The target is a bacterial GYD family protein.

Target sequence: MFRYLTLIQFTDQGARNVDNSLQRASDFGKSVSDAGGKLVSQVWTVGQYDGCVVFETPDEATGSALLVKLAKDGNVRTQTMRCYDNEEFADILKVVS

Starting antibody Fv, each chain numbered sequentially: VH: QVQLVQSGAEVKKPGASVKVSCKASGYTLDWYYFHWVRQAPGQGLEWMGRIIIELDVTKYAPRLQDRVTMTRDTSTSTVYMELSSLRSEDTAVYYCAREDYDYDNKGDYWGQGTTVTVSS VL: DVVMTQSPLSLPVTLGQPASISCKSSQSLLFQGLFTYLNWFQQRPGQSPRRLIYELSKRDSGVPDRFSGSGSGTDFTLKISRVEAEDVGVYYCMQSLHPVRTFGQGTRLEIK

Structure prediction before any mutation:
């Protein structure tokens, strides 16, 4: 499974439609599960960002498609980072050593 | 206007396979869930599986997983369900159904049903 | 699999009177403490099924307001405030939270 950390900001449209953000987050988590992935964590944040989600997918294309779908209606902007656990990062270190 | 048109009735012998089509008219296929649901004579609805069109990702009912395959052809806006190793208990009406899973639009659309009869 | 159990399986009702159909799930359908992914379908005689209610209590477009859904994470109810002749058919609950969807056995509504 490929793990992602995604930081979320509301757009101007998303802020005007903030009442739908709970439904949007719930539907995203369900979409991840339906696509064969796993929602690891989902929170709302105060500050520069408005939310954060950690999720996993069986392949990179699935993760990218879910994020494009999330952003497509114009309510959020996302910044996504590929995550590596200790075992995965240890394998990366072997390649560069 | 969304319309789902399924292929015509079929009569099959035990051990054969059947492939039912479901053509979506009025638009191209996109991020939608297409479900297949069957109903044996006098019985309730049985969910068979679903395909996520954009991803080509399938999920099948565990009871049917070894015999069912769901596919799509985006160029013709058509989804397919194939059931192999047919038995008499597979005699049913087979429905396709589209679920729109947009964050602000939850659509529900059904085909007319396809009767499959399995008899020796 | 999530088992969905309906009661009653047969429901004779006098025209113009209320009807109530129960559905129970073997697992909670409540997602993250917020939304319940329970659906109700109607199948009129000789017709394809039609969704009436999604997400516990939300009516689909064109569904009369005499239909209402309610419940908790495992116990659900479909109510018809005044049964009309066109309401004859079989009603199914269905859960859509888990990737493997499951239907209840159905409740046949008849005018007595």
């Amino acid at each position: 499974m490929f793990r992602y950390l995604t930081l979320i900001q509301f757009t101007d449209q998303g802020a005007r439609n903030v009442d739908n953000s709970l439904q949007r987050a719930s539907d995203f988590g369900k979409s991840v599960s339906d696509a064969g992935g796993k929602l690891v964590s989902q929170v709302w944040t105060v500050g520069q960002y408005d939310g954060c989600v950690v999720f996993e997918t069986p392949d990179e294309a699935t993760g990218s498609a879910l994020l494009v779908k999330l952003a497509k209606d114009g309510n959020v902007r996302t910044q996504t980072m590929r995550c590596y656990d200790n075992e995965e990062f240890a394998d990366i270190l072997k390649v560069v050593s | 206007q969304v319309q789902l048109v399924q292929s015509g009735a079929e009569v099959k012998k035990p051990g054969a396979s059947v492939k039912v089509s479901c053509k979506a008219s009025g638009y191209t296929l996109d991020w939608y869930y297409f479900h297949w649901v069957r109903q044996a004579p006098g019985q309730g609805l049985e969910w068979m599986g679903r395909i996520i069109i954009e991803l080509d990702v399938t999920k099948y009912a565990p009871r049917l997983q070894d015999r069912v395959t769901m596919t799509r052809d985006t160029s013709t806006s058509t989804v397919y369900m194939e059931l192999s190793s047919l038995r008499s208990e597979d005699t049913a009406v087979y429905y396709c159904a589209r679920e729109d899973y947009d964050y602000d639009n939850k659509g529900d659309y059904w085909g007319q049903g396809t009767t499959v009869t399995v008899s020796s | 699999d999530v088992v969905m159990t309906q009661s009653p399986l047969s429901l004779p009702v006098t025209l113009g009177q209320p009807a109530s159909i129960s559905c129970k799930s073997s697992q909670s359908l409540l997602f993250q403490g917020l939304f319940t992914y329970l659906n109700w379908f109607q199948q009129r005689p000789g017709q394809s099924p039609r969704r009436l209610i999604y997400e516990l209590s939300k009516r689909d477009s064109g569904v009369p307001d005499r239909f209402s859904g309610s419940g908790s994470g495992t116990d659900f109810t479909l109510k018809i405030s005044r049964v009309e002749a066109e309401d004859v058919g079989v009603y199914y609950c269905m859960q859509s939270l888990h990737p493997v969807r499951t239907f209840g056995q159905g409740t046949r509504l008849e005018i007595k």

Nothing here is measured: every structure and effect on binding is a model's prediction.

## Design 1

Does light-chain Q32N+F35I strengthen or weaken the complex? It is predicted to strengthen it. In CDR-L1, Asn32 still only grazes the target, while Ile35 keeps target Gln23 and Ser26 but releases Leu22. Light-chain Phe31, Leu34 and Tyr37 gain contacts, so the smaller side chains may let the loop settle closer. Both changes carry forward, making this the incumbent.

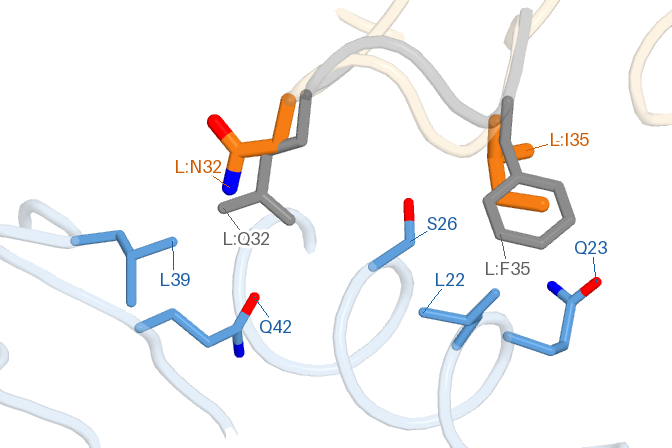
Light-chain F35I and Q32N near target Leu22, Ser26 and Gln42, with old side chains gray, new ones orange and target residues blue. In every panel, a dashed line is a polar contact in that particular model; the discussion ignores those that don't recur across predictions.

## Design 2

Is the variant with heavy-chain W31F+Y33L and light-chain F31Y a stronger binder? No, it is predicted to be far weaker. In CDR-H1, the smaller Phe31 loses target Ala65, and Leu33 cannot hydrogen-bond to target Asp34 as tyrosine does. Light-chain Tyr31 loses target Leu39. Any of these losses could contribute.

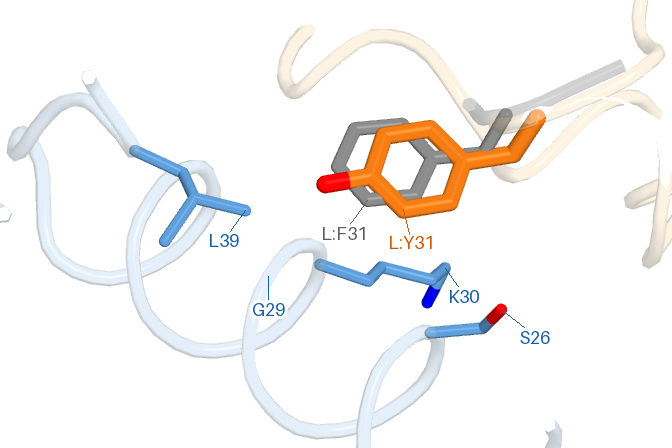
Light-chain F31Y with target Ser26, Gly29, Lys30 and Leu39.

## Design 3

Is the antibody a worse binder than the incumbent after heavy-chain I52K+Y101T+D102R? Yes, its modelled binding is far worse. In the incumbent, Ile52 rests against target Asp34 and Ala35, Tyr101 hydrogen-bonds to target Asp27, Ser31 and Lys69, and Asp102 lies near the like-charged target Asp73. The variant cannot be placed reliably, so its contacts offer no explanation.

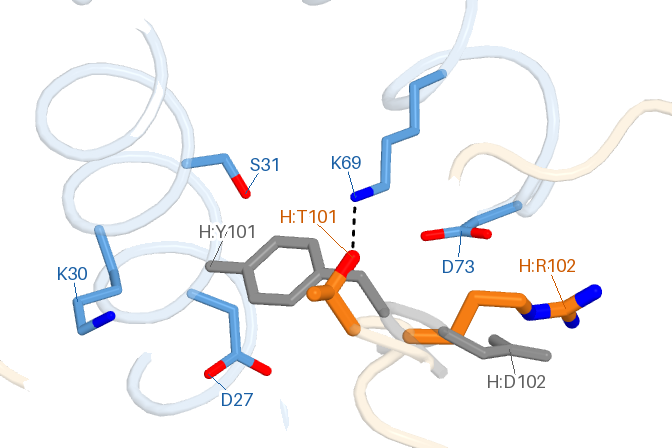
Heavy-chain Y101T and D102R with target Asp27, Ser31, Lys69 and Asp73.

## Design 4

Does light-chain L34T+I35F+Y37F strengthen or weaken the complex? It weakens it greatly in the prediction. Thr34 loses leucine's hold on target Leu22 and Ser26, though the restored Phe35 reaches Leu22. Phe37 stays against target Lys30 but loses the hydrogen bonds to Ser26 and Asp27. A wholly nonpolar ring may suit that polar patch poorly.

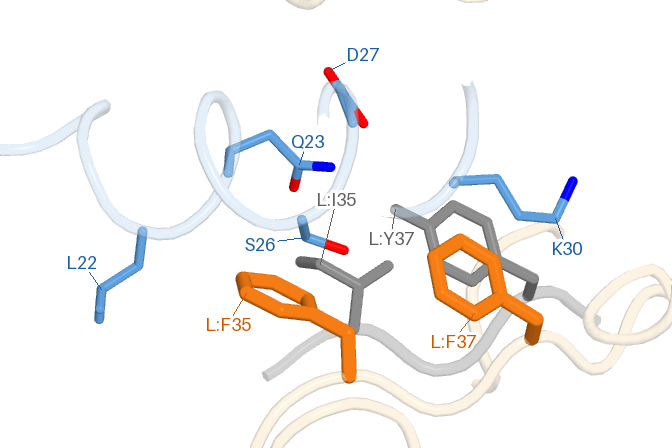
Light-chain Y37F and I35F with target Leu22, Ser26, Asp27 and Lys30.

## Design 5

Is the light-chain Y37F+S96D variant a stronger binder? No, it is computed to be much weaker. Phe37 again drops the bonds to target Ser26 and Asp27. Asp96 in CDR-L3 keeps serine's backbone bond to target Lys30 without pairing with its charge, and light-chain Arg101 loses its salt bridge to target Asp34. Y37F is a recurring suspect, but is not isolated.

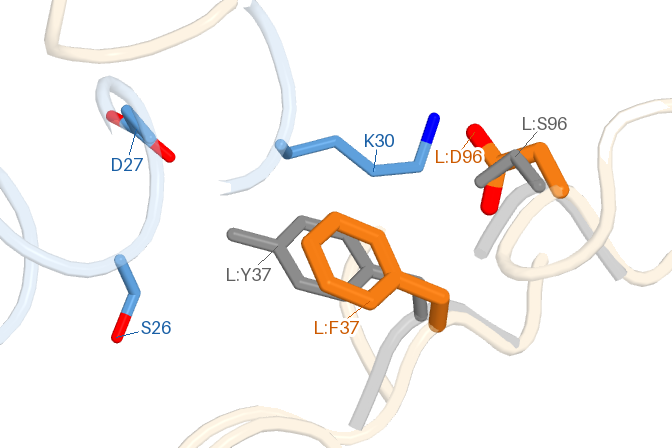
Light-chain Y37F and S96D with target Ser26, Asp27 and Lys30.

## Design 6

Does the antibody bind worse after heavy-chain Y33F+Y103S and light-chain L34F? Yes, it is predicted to bind worse. Heavy-chain Phe33 lacks the hydroxyl that bonds to target Asp34. Ser103 in CDR-H3 gives up most of tyrosine's broad packing, while gaining a hydrogen bond to target Asp27. Light-chain Phe34 trades target Ser26 for Gln23. As in design 2, the missing Asp34 bond may matter.

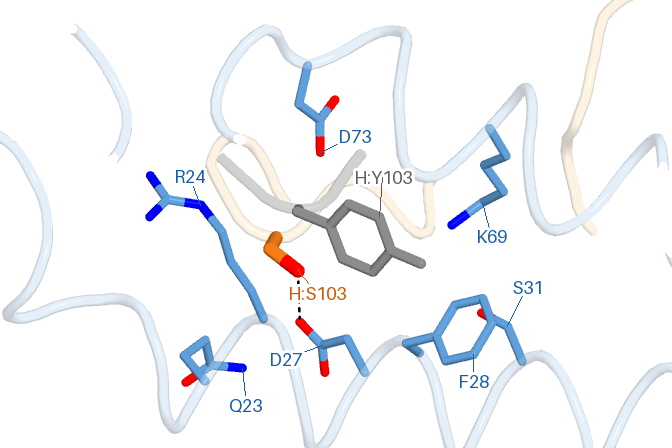
Heavy-chain Y103S with target Arg24, Asp27, Phe28 and Asp73.

## Design 7

Does heavy-chain V57M+K106H with light-chain S96Q strengthen or weaken the complex? It weakens the modelled complex. Heavy-chain Met57 meets target Ala35 as valine does, and light-chain Gln96 adds packing against target Lys30. Heavy-chain His106, probably uncharged, makes a hydrogen bond to target Asp27 in place of a salt bridge, a plausible source of the loss.

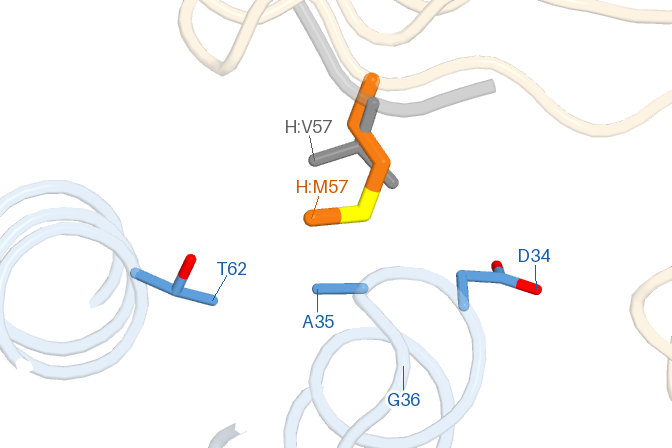
Heavy-chain V57M with target Asp34, Ala35 and Thr62.

## Design 8

Is the heavy-chain Y32V+D108F variant a stronger binder? Yes, it is predicted to be stronger. Neither position, in CDR-H1 and CDR-H3 respectively, steadily touches the target before or after. Heavy-chain Tyr101 gains packing against target Asp27, while heavy-chain Trp31 loses target Ala65. These shifts do not clearly explain the gain. Both changes join the incumbent.

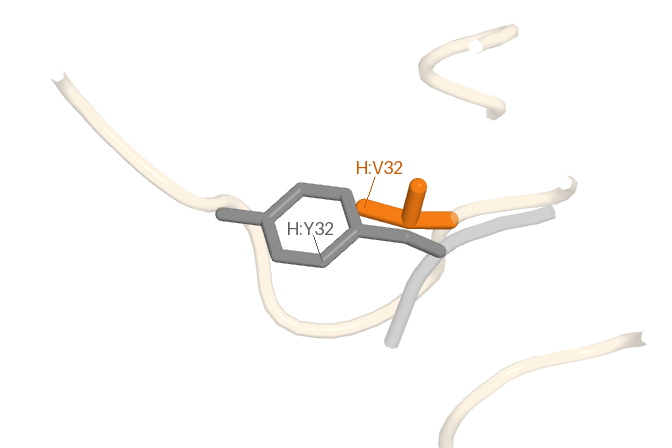
Heavy-chain Y32V, with no target residue near enough to draw.

## Design 9

Is binding worse than the incumbent's after heavy-chain R50F and light-chain Y37E+L97A? No, it is computed to be better, and all three changes are kept. Phe50 in CDR-H2 lies against target Asp34, replacing arginine's bond to that residue's backbone. Light-chain Ala97 gives up a faint contact with target Lys30. Light-chain Glu37 stays against Lys30 but loses tyrosine's hydrogen bonds, so those are dispensable here. An acid may suit the neighboring lysine, and a new salt bridge from heavy-chain Asp102 to target Lys69 may also help.

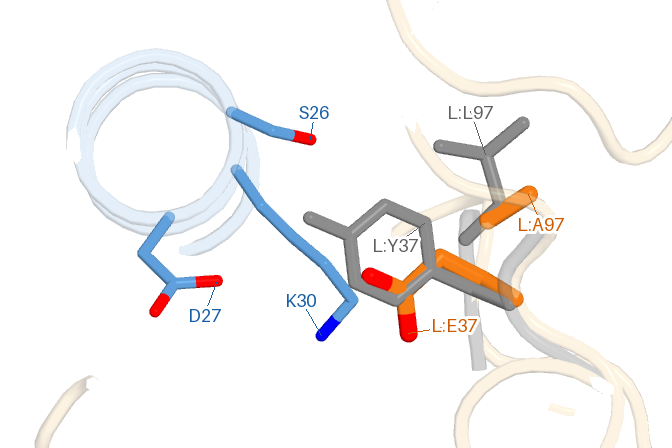
Light-chain Y37E and L97A with target Ser26, Asp27 and Lys30.

## Design 10

Does heavy-chain Y101R with light-chain F31T strengthen or weaken the complex? It is expected to weaken it. Arg101 only brushes target Asp27, Lys30 and Lys69, where tyrosine packs and hydrogen-bonds. Thr31 loses phenylalanine's seat on target Gly29, Lys30 and Ser33. Losing either ring could hurt, as could placing a positive charge near lysines.

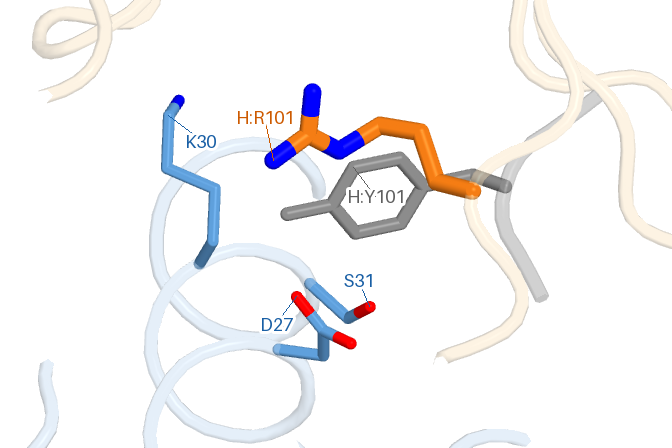
Heavy-chain Y101R with target Asp27, Lys30 and Ser31.

## Design 11

Is the variant with heavy-chain Y103N and light-chain K58T a stronger binder? No, it is predicted to bind about as well, so the incumbent stays. Asn103 loses target Asn20, Arg24 and Asn75 and only skims Asp73. Thr58 in CDR-L2 loses the hydrogen bond to target Gln23, which light-chain Ile35 now touches. The lost contacts seem either minor or compensated.

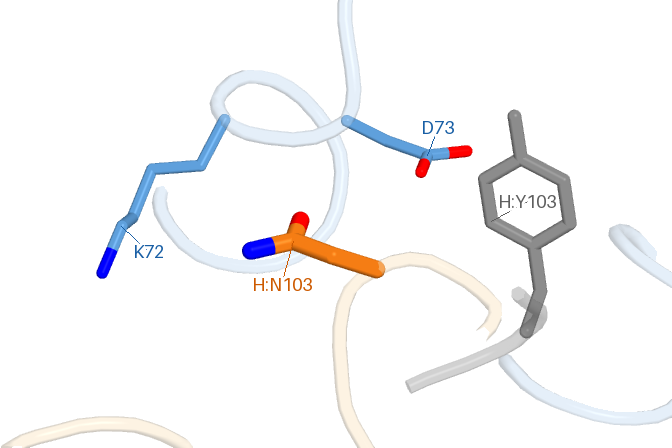
Heavy-chain Y103N near target Lys72 and Asp73, with the old binder laid onto the new pose.

## Design 12

Is the antibody a worse binder after light-chain L34Q+K58E? Yes, its modelled binding is worse. Gln34 keeps target Ser26 and adds a hydrogen bond to Gln42, while Glu58 loses the bond to target Gln23. Design 11 tolerates that loss, so the cost may instead come from added negative charge near light-chain Glu55 or from making position 34 polar.

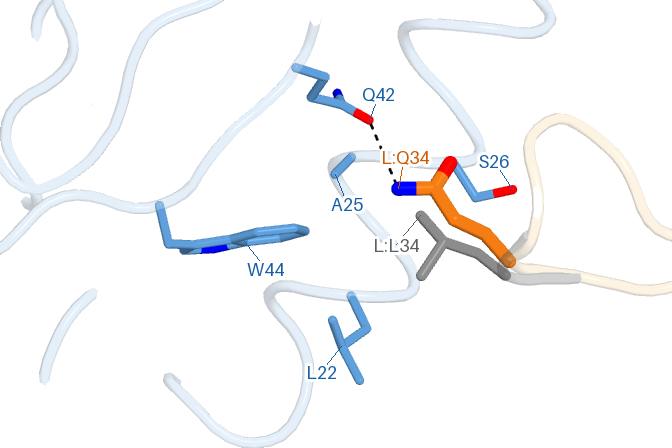
Light-chain L34Q with target Leu22, Ser26, Gln42 and Trp44.

## Design 13

Does heavy-chain I52Y+Y101D strengthen or weaken the complex? It does neither in the prediction, and is not kept. Tyr52 leaves target Ala35 and hydrogen-bonds to Ser31. Asp101 leaves target Asp27 and Lys30, bonds to Ser31, and takes over the Lys69 salt bridge from heavy-chain Asp102. Gains and losses appear to balance.

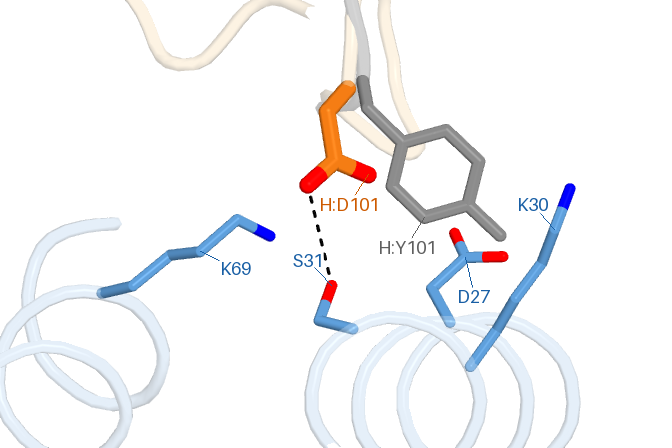
Heavy-chain Y101D with target Asp27, Lys30, Ser31 and Lys69.

## Design 14

Is the variant with heavy-chain W31N+Y103H and light-chain N32W a stronger binder? No, it is computed to be weaker. Heavy-chain Asn31 loses tryptophan's packing across target Ser31, Leu66 and Lys69, and His103 retains only target Arg24. Light-chain Trp32 trades a hydrogen bond to target Gln42 for contact with Val40 and Ser41. Since design 11 tolerates a smaller residue at 103, losing heavy-chain Trp31 is a likelier cause, though unproven.

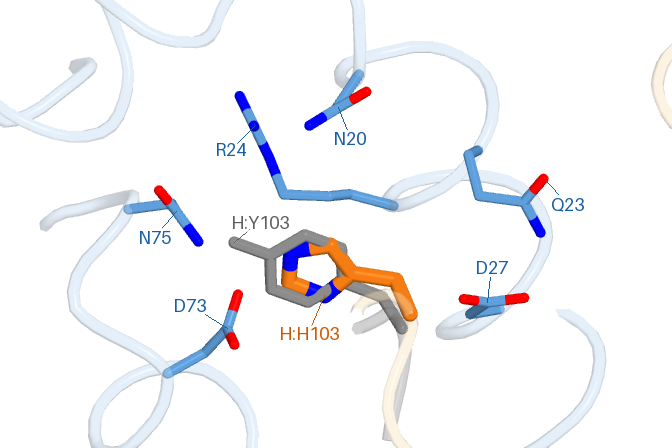
Heavy-chain Y103H with target Asn20, Arg24, Asp73 and Asn75.

## Design 15

Does the antibody bind worse than the incumbent after heavy-chain F50I and light-chain F31D? Yes, it is predicted to bind far worse. Ile50 no longer reaches target Asp34, and Asp31 keeps target Lys30 but loses Gly29 and Ser33. Broad rings may cover this helix better than either replacement.

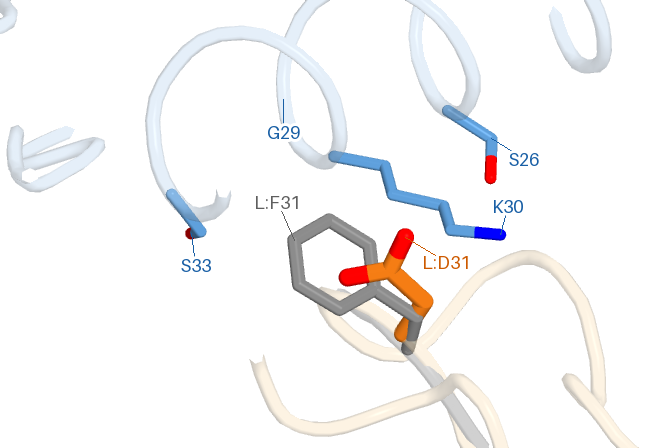
Light-chain F31D with target Gly29, Lys30 and Ser33.

## What the predictions favor

Design 9 is the best overall, with far better predicted binding than the start. It carries heavy-chain Y32V+R50F+D108F and light-chain Q32N+F35I+Y37E+L97A.

Final sequence: VH: QVQLVQSGAEVKKPGASVKVSCKASGYTLDWVYFHWVRQAPGQGLEWMGFIIIELDVTKYAPRLQDRVTMTRDTSTSTVYMELSSLRSEDTAVYYCAREDYDYDNKGFYWGQGTTVTVSS VL: DVVMTQSPLSLPVTLGQPASISCKSSQSLLFNGLITELNWFQQRPGQSPRRLIYELSKRDSGVPDRFSGSGSGTDFTLKISRVEAEDVGVYYCMQSAHPVRTFGQGTRLEIK

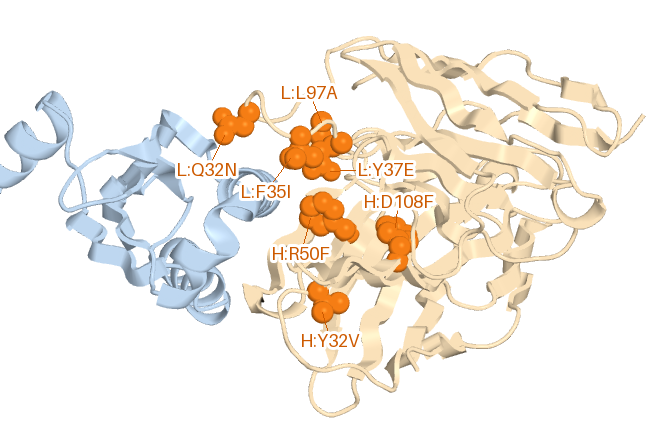
The final complex, with the target pale blue, the binder pale orange and side chains that differ from the start as orange spheres.

What does this target want from a binder? Every design combines changes, so preferences at single positions are inferences. The predictions favor aromatic cover for the target's helices: heavy-chain Trp31 against Leu66 and Lys69, heavy-chain Phe50 against Asp34, and light-chain Phe31 across Gly29, Lys30 and Ser33.

They also favor polar partners for the target's charges. Asp34 pairs with heavy-chain Tyr33 and light-chain Arg101, Asp27 with heavy-chain Lys106, and Lys69 with an acid in CDR-H3. Beside target Lys30, light-chain position 37 fares well as glutamate or tyrosine. Heavy-chain Tyr101 and Tyr103 can give way to aspartate and asparagine, respectively, in the combinations tried.

The predictions argue against shrinking the ring at position 31 of either chain, removing the hydroxyl of heavy-chain Tyr33, putting phenylalanine at light-chain 37, or adding positive charge at heavy-chain 101 or 102.